Designing a nanobody against the helices of AseR

A histidine sits partway along a helix of the HTH-type transcriptional repressor AseR, with hydrophobic side chains beside it and a run of acids and lysines a few turns away. This helix and part of another form the site for our nanobody. Every structure and outcome here is a computed prediction, with no lab measurement behind it.

The target: MGITKTEHFTEEQNELAILAKAIGHPARIAIIQHLIKVNSCICGDIVNELPLSQPTVSQHLKELKNAGLIKGNFEGNAICYCLNEEGFDKIKGFFEHINIYLENKKTQCC

The starting nanobody: QVQLVESGGGLVQAGGSLRLSCAASGSIYRTVISGWYRQAPGKQRELVAVINILGLTQYADSVEGRSTISSDNAKNTVYLQLSSLKPEDTAVYYCNALLRTRDGGRLLQEYWGQGTQVTVSS

The two are predicted to dock like this:
């Protein structure tokens, strides 16, 4: 459980920070890369594909899900995890915002 | 297919205001970032304003303080409010968006509108 920092920053800044924090770990990057590699949702245990223990993988999946970067759903006795397109579109929007600035600046200090 | 259609351009006196609209015709699933650009005769197209899916905005220095970009996701429309218009604001204004359609597997693509003329007289 996290106590929000909304009093000091805008809602948009806090939402983006949650997304960026969720990506900001090698284990979570590896999980995302694995979901891309298999080009589908993953049902059941993905521990065999990662150099991580099962409790560690479960913690990282929870972090990704709570941030909105993956979705989990039950199919029978297993939970299936998929990349969440909307979460990554938000990240894409921020990087496009930065790219547009960098492409359109003419003269800047630094 | 998605088409972006600008409206709200026209002839205004210096010091006046305009509200430009950019409506997406077609089945929009999600817009990632939208923007307004402008091109005056003999000049390169330049950024005016952008807004992304999180609501973060950026404005060109030339319009900062006298423009507001906003979006209405329910109507798939992006607005640019320009005030304190100057003759140098005369240009064709284009909207641009990076978005996914409901058709075609939700491929993320960039679209441009046809443009709307804004003319500011002294």
């Amino acid at each position: 459980m996290g106590i929000t920092k909304t009093e000091h920053f805008t809602e948009e800044q806090n939402e983006l920070a949650i997304l960026a924090k969720a990506i900001g770990h090698p284990a979570r990057i590896a999980i995302i890369q694995h979901l891309i590699k298999v080009n589908s949702c993953i049902c059941g245990d993905i521990v065999n594909e990662l150099p991580l223990s099962q409790p560690t993988v479960s913690q990282h999946l929870k972090e990704l899900k709570n941030a909105g970067l993956i979705k989990g759903n039950f199919e029978g006795n297993a939970i299936c995890y998929c990349l969440n397109e909307e979460g990554f579109d938000k990240i894409k929007g921020f990087f496009e915002h930065i790219n547009i600035y960098l492409e359109n600046k003419k003269t800047q200090c630094c | 297919q998605v088409q972006l259609v600008e409206s709200g351009g026209g002839l205004v006196q210096a010091g006046g205001s305009l509200r430009l609209s950019c409506a997406a015709s077609g089945s929009i699933y999600r817009t990632v970032i939208s923007g307004w650009y402008r091109q005056a005769p003999g000049k390169q197209r330049e950024l005016v304003a952008v807004i992304n899916i999180l609501g973060l905005t950026q404005y060109a220095d030339s319009v900062e303080g006298r423009s507001t970009i906003s979006s209405d996701n329910a109507k798939n429309t992006v607005y640019l409010q320009l005030s304190s218009l100057k003759p140098e604001d005369t240009a064709v204004y284009y909207c641009n968006a990076l978005l996914r359609t409901r058709d075609g597997g939700r491929l993320l693509q960039e679209y441009w509108g046809q443009g709307t003329q804004v003319t500011v007289s002294s």

Numbering runs sequentially along each chain, without an antibody scheme. Each step makes substitutions in the working design, the best nanobody so far, and is compared with it. Substituted residues always belong to the binder, and the partners they touch belong to the target.

1. Does L56→M/R100→N gain or lose affinity? L56 in CDR2 rests against the target's E12 and F94, while R100 in CDR3 forms salt bridges with E85 and D89. It loses predicted affinity. Methionine also reaches L16, but asparagine holds no steady contact, and the binder's R30 lets go of E85. Removing positive charge from this acidic patch is the likely cost.

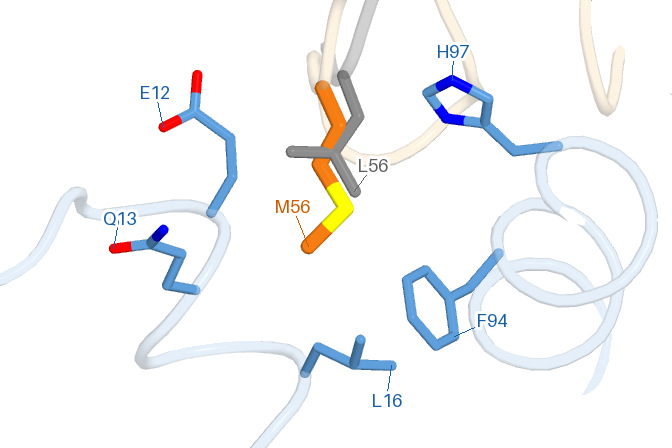
L56→M near the target's E12, L16 and F94, with the old side chain gray, the new one orange and target residues blue. Each close-up shows one of several predicted models, with close polar atoms joined by dashes; the text counts only contacts that most of the models share.

2. Which way does L98→T/R106→Y move binding? In CDR3, L98 lies against the target's K92 and E96, and R106 pairs with E85. Predicted binding moves downward. Threonine has no lasting partner, and tyrosine only grazes E85. Lost packing, lost charge pairing or both could be responsible.

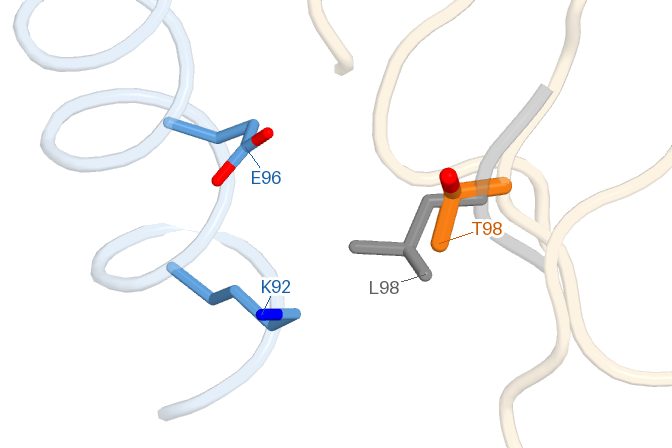
L98→T beside the target's K92 and E96.

3. Would a colleague be right to expect poorer binding from N52→F/I53→L? In CDR2, N52 touches the target's G93, and I53 meets D89 and K90. Yes, the prediction agrees. Leucine keeps the same partners, and phenylalanine extends to E96, H97 and I100. However, the binder's V32, I33 and L47 each give up some packing, so the ring may be crowding its neighbors.

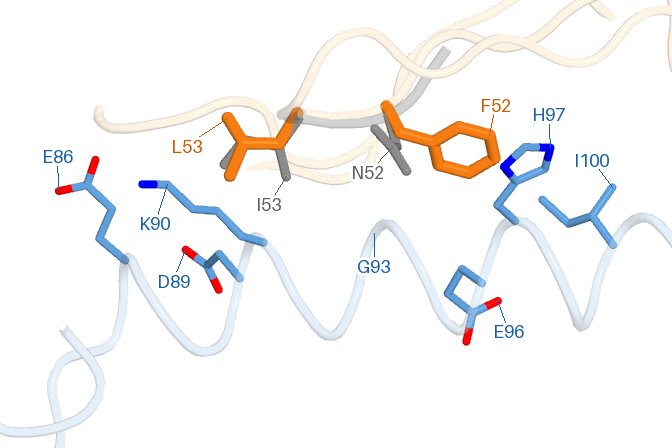
N52→F/I53→L with the target's D89, K90, G93, E96, H97 and I100.

4. Is affinity gained or lost with V32→M/R100→K/L108→D? V32 in CDR1 contacts the target's D89 and K92, R100 pairs with E85 and D89, and L108 in CDR3 leans on K92. The model predicts a loss. Methionine and lysine keep the old partners, and aspartate pairs with K92. But the new lysine also sits near K92 and the aspartate near D89, so repulsion may offset the attraction, with no single substitution clearly responsible.

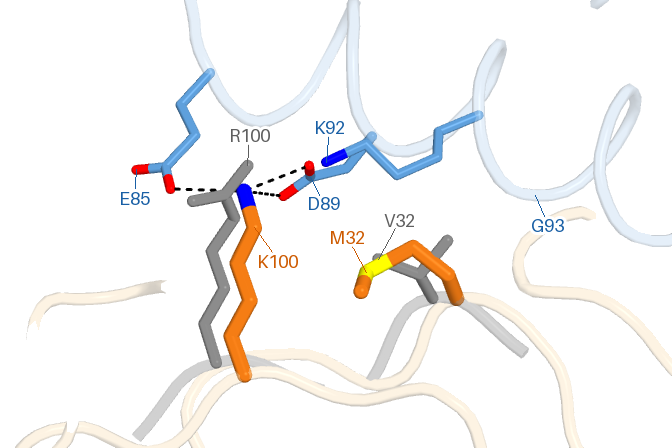
V32→M and R100→K near the target's E85, D89 and K92.

5. In what direction, if any, does V32→I/E110→Y shift binding? V32 sits against the target's D89 and K92, while E110 in CDR3 has no steady partner. Upward, in the prediction, and both substitutions enter the working design. Isoleucine keeps valine's contacts, and tyrosine lies against E96 and hydrogen bonds to it. The binder's N52 also gains a hydrogen bond to H97. Trading an idle acid for a side chain that engages E96 plausibly helps, though isoleucine may contribute too.

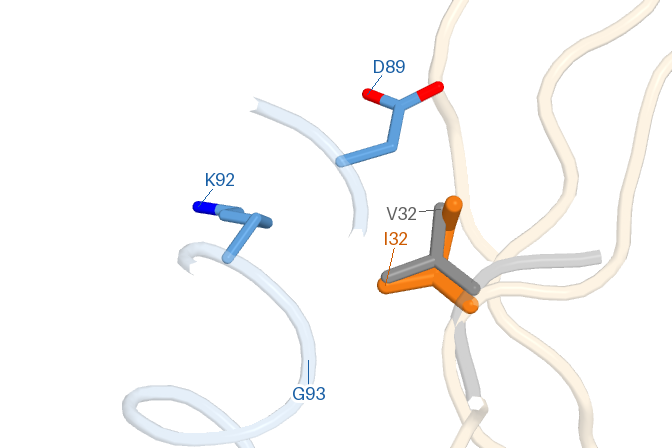
V32→I with the target's D89, K92 and G93.

6. Is it true that I32→H/R100→Q binds more poorly? I32 contacts the target's D89 and K92, and R100 bridges E85 and D89. Yes, predicted binding is far poorer. The model cannot place this variant reliably, so there are no new contacts to interpret. A polar ring at a packing position and a lost positive charge are both reasonable suspects.

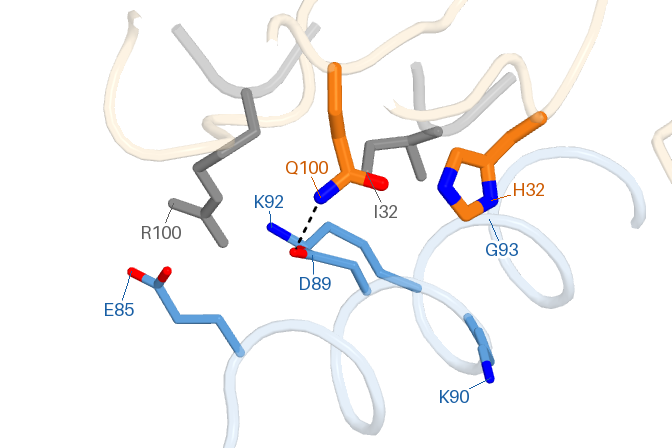
I32→H/R100→Q near the target's E85, D89 and K92.

7. Does R100→E/Y110→L strengthen or weaken the interaction? R100 pairs with the target's E85 and D89, and Y110 hydrogen bonds to E96. It is predicted to weaken greatly, with no trustworthy bound arrangement. In the earlier pose, glutamate would face other acids and leucine could not supply tyrosine's hydrogen bond, which may explain the drop.

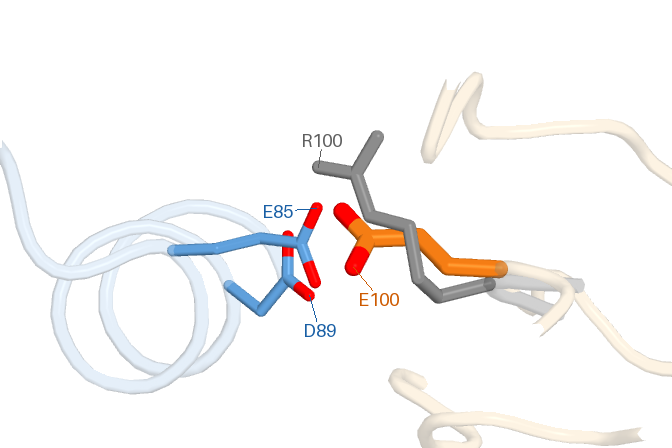
R100→E near the target's E85 and D89, with the variant laid onto the earlier design's pose.

8. Where does R30→L/I32→L/I33→L take binding? In CDR1, R30 forms salt bridges with the target's E85 and D89, I32 meets D89 and K92, and I33 lies along E96, H97 and I100. Predicted binding falls steeply. The leucines retain the old packing partners, but position 30 loses its salt bridges, and the binder's V50 and L98 slip off I100 and K92 respectively. Lost charge probably matters, and leucine's different branching may also disturb the fit.

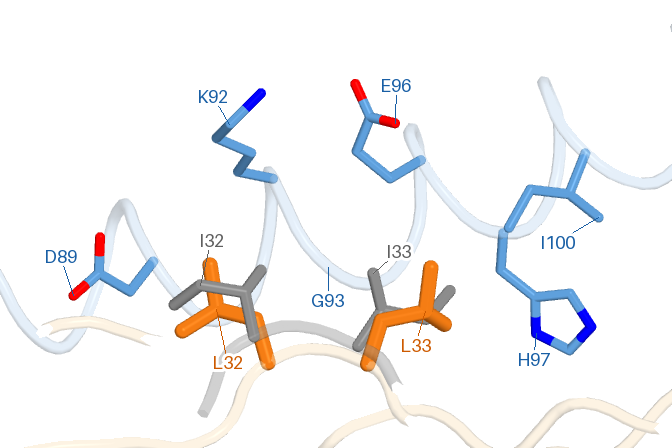
I32→L and I33→L with the target's D89, K92, E96, H97 and I100.

9. Should we expect poorer binding from T101→L/R106→G/L108→I? In CDR3, T101 makes no steady contact, R106 pairs with the target's E85, and L108 touches K92. No, predicted binding is comparable, and the working design stays as it is. Position 101 remains free, isoleucine keeps K92, and glycine scarcely reaches E85. The R106 salt bridge thus looks dispensable, which casts more suspicion on L98→T in step 2.

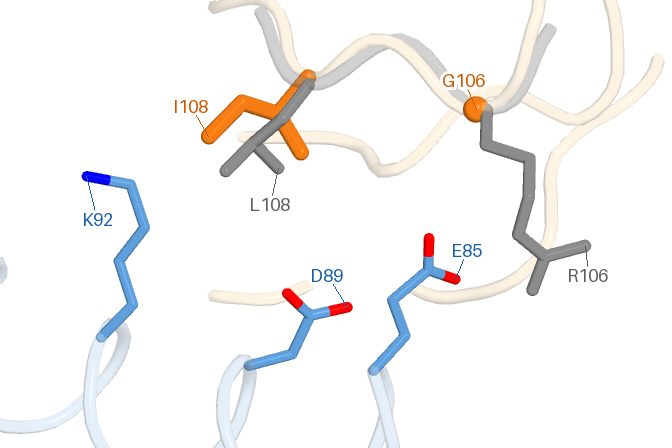
R106→G and L108→I near the target's E85, D89 and K92.

10. Does L56→M/Q58→M gain or lose affinity? L56 now touches only the target's F94, while Q58 in CDR2 hydrogen bonds to H97 and rests against Y101. It gains predicted affinity, and both substitutions are kept. M56 spans E12, L16 and F94, and M58 trades H97 for packing against I100 and Y101. Broader hydrophobic contact is a likely reason. M56 made the same contacts in step 1, suggesting that R100→N was the liability there.

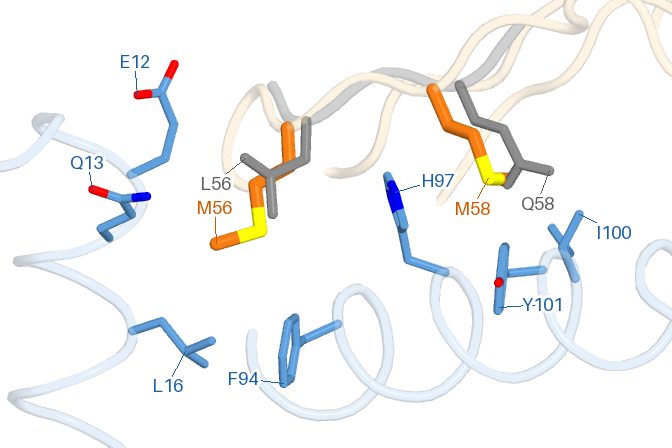
L56→M/Q58→M with the target's E12, L16, F94, H97, I100 and Y101.

11. Which way, if at all, does I28→V/L108→E move binding? I28 in CDR1 has no steady partner, and L108 leans on the target's K92. The prediction stays about level, so neither is adopted here. Valine makes no lasting contact either. Glutamate forms a salt bridge with K92 but approaches D89, so attraction and repulsion may roughly cancel.

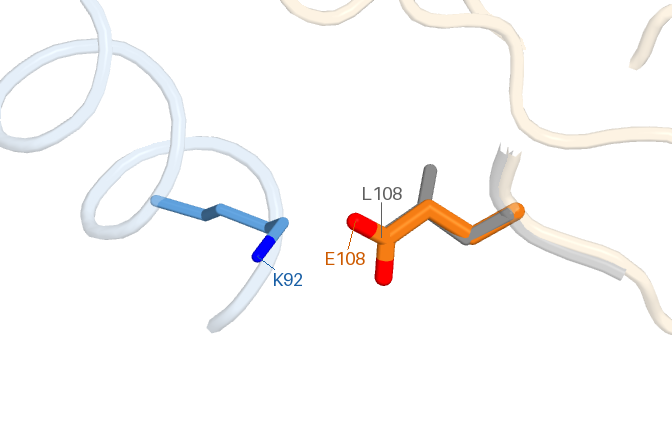
L108→E beside the target's K92.

12. Is a colleague right that L54→A/Y110→A binds more poorly? L54 in CDR2 nestles among the target's E15, L16 and K90, and Y110 engages E96. Yes, according to the model. A54 just brushes E12, A110 has no steady partner, and the binder's N52 loses its hydrogen bond to H97. Alanine seems too short to maintain these contacts, though the cost cannot be divided between the positions.

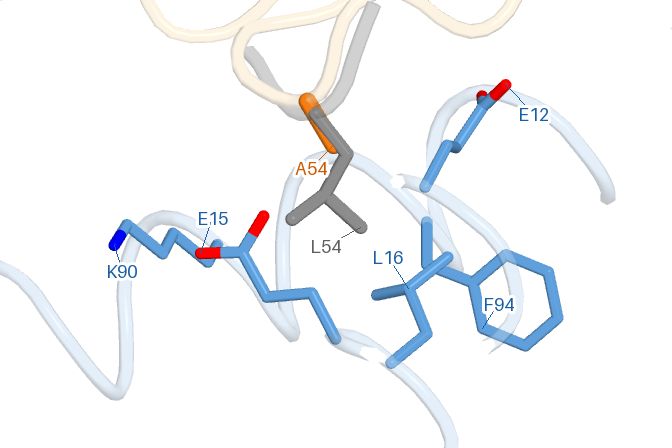
L54→A with the target's E12, E15, L16 and K90.

13. Is affinity gained or lost with R30→H/I53→R? R30 pairs with the target's E85 and D89, and I53 rests against K90. Predicted affinity is lost. Histidine hydrogen bonds to E86 and D89, and the new arginine pairs with E86, but neither R30's replacement nor the binder's R100 now holds E85. The new polar contacts apparently do not make up for the original salt bridges.

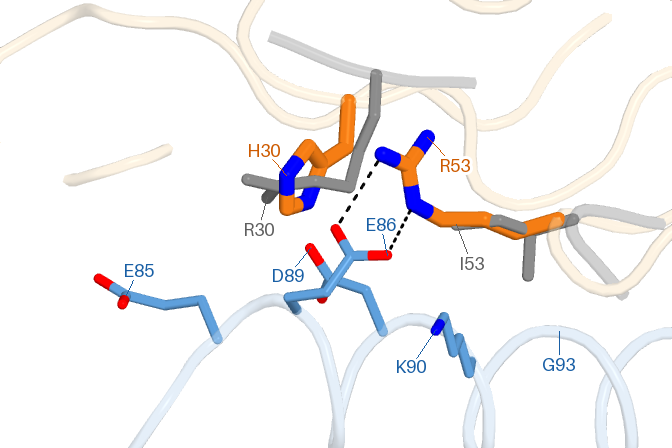
R30→H/I53→R near the target's E85, E86, D89 and K90.

14. In what direction does I28→V/M58→T/L108→S send binding? I28 has no steady contact, M58 lies against the target's I100 and Y101, and L108 touches K92. Predicted binding moves upward, and all three join the working design. T58 hydrogen bonds to H97, which the binder's V50 now also touches, and S108 hydrogen bonds to K92 without bringing a negative charge near D89. These small hydroxyl side chains are plausible contributors, since V28 still has no partner.

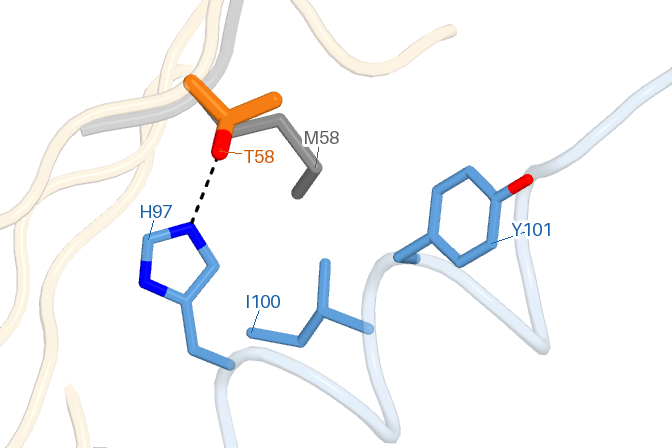
M58→T with the target's H97, I100 and Y101.

15. Is it true that I32→D/L98→V weakens binding? I32 contacts the target's D89 and K92, and L98 also meets K92. Yes, the predicted loss is large, and the model finds no dependable placement. Aspartate would put an acid beside D89, and valine might fall short of K92, but no reliable structure is available to check either idea.

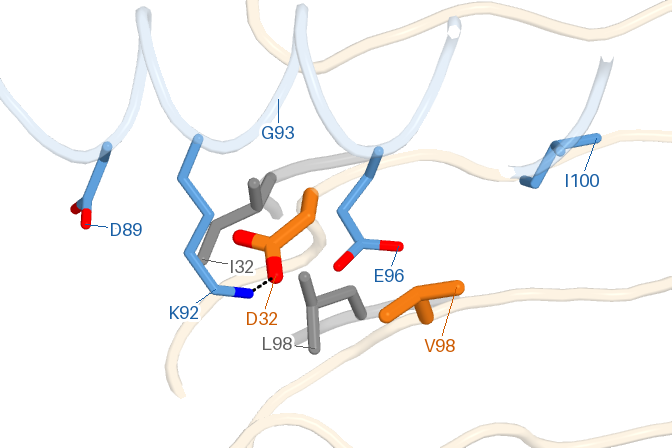
I32→D/L98→V near the target's D89, K92 and E96.

16. Does I53→V/L54→R gain or lose affinity? I53 touches the target's D89 and K90, and L54 sits among E15, L16 and K90. It loses a great deal of predicted affinity. Valine has no steady contact, while arginine pairs with E11 and E15 but comes close to the positive K90. The binder's M56 leaves L16 and its N52 leaves H97, suggesting that CDR2 shifts at the expense of its packing.

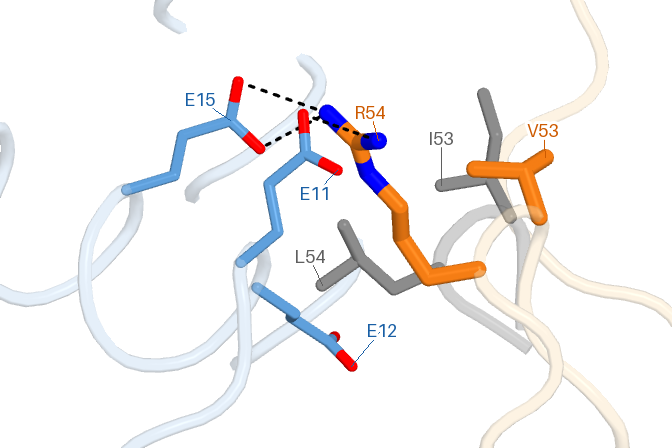
L54→R/I53→V near the target's E11, E12 and E15, with the old binder laid onto the new pose.

17. Which way does L54→R/M56→V move binding? L54 contacts the target's E15, L16 and K90, and M56 spans E12, L16 and F94. Sharply downward, the model predicts. Arginine pairs with E15 and valine touches E12 and H97, but neither reaches L16 or F94. As in step 16, a new salt bridge seems a poor exchange for hydrophobic contact, although arginine is never tested alone.

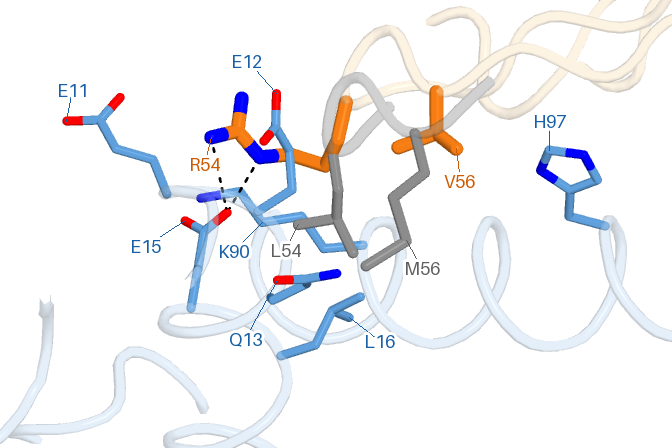
L54→R/M56→V with the target's E12, E15, L16, K90 and H97.

The best design overall comes from step 14 and differs from the start by I28→V/V32→I/L56→M/Q58→T/L108→S/E110→Y. It is predicted to bind far better than the starting nanobody, with a confidently modelled interface.

Its sequence: QVQLVESGGGLVQAGGSLRLSCAASGSVYRTIISGWYRQAPGKQRELVAVINILGMTTYADSVEGRSTISSDNAKNTVYLQLSSLKPEDTAVYYCNALLRTRDGGRLSQYYWGQGTQVTVSS

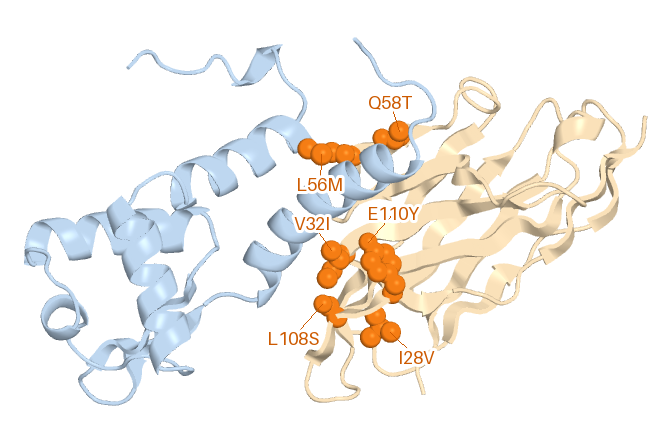
The whole final complex, with the target pale blue, the binder pale orange and side chains that differ from the start as orange spheres.

So what does AseR want from a binder? Because substitutions came in groups, individual preferences remain inferences. At the target's acidic E85 and D89, the predictions favor arginines at binder positions 30 and 100, while the one at 106 appears optional. Around the target's L16 and F94, they favor hydrophobic side chains with enough reach, namely L54 and M56.

Along the main helix, they favor aliphatic packing from the binder's I32, I33, I53 and L98, with L47 and V50 covering the target's I100. Hydrogen bonds complete the fit: the binder's N52 and T58 to H97, Y110 to E96, and S108 to K92, though position 108 tolerates several chemistries.

The predictions disfavor removing or reversing the charge at binder positions 30 and 100, placing polar or acidic residues at 32, adding a bulky ring at 52, shortening 98, and giving up the leucine at 54, even in return for a salt bridge.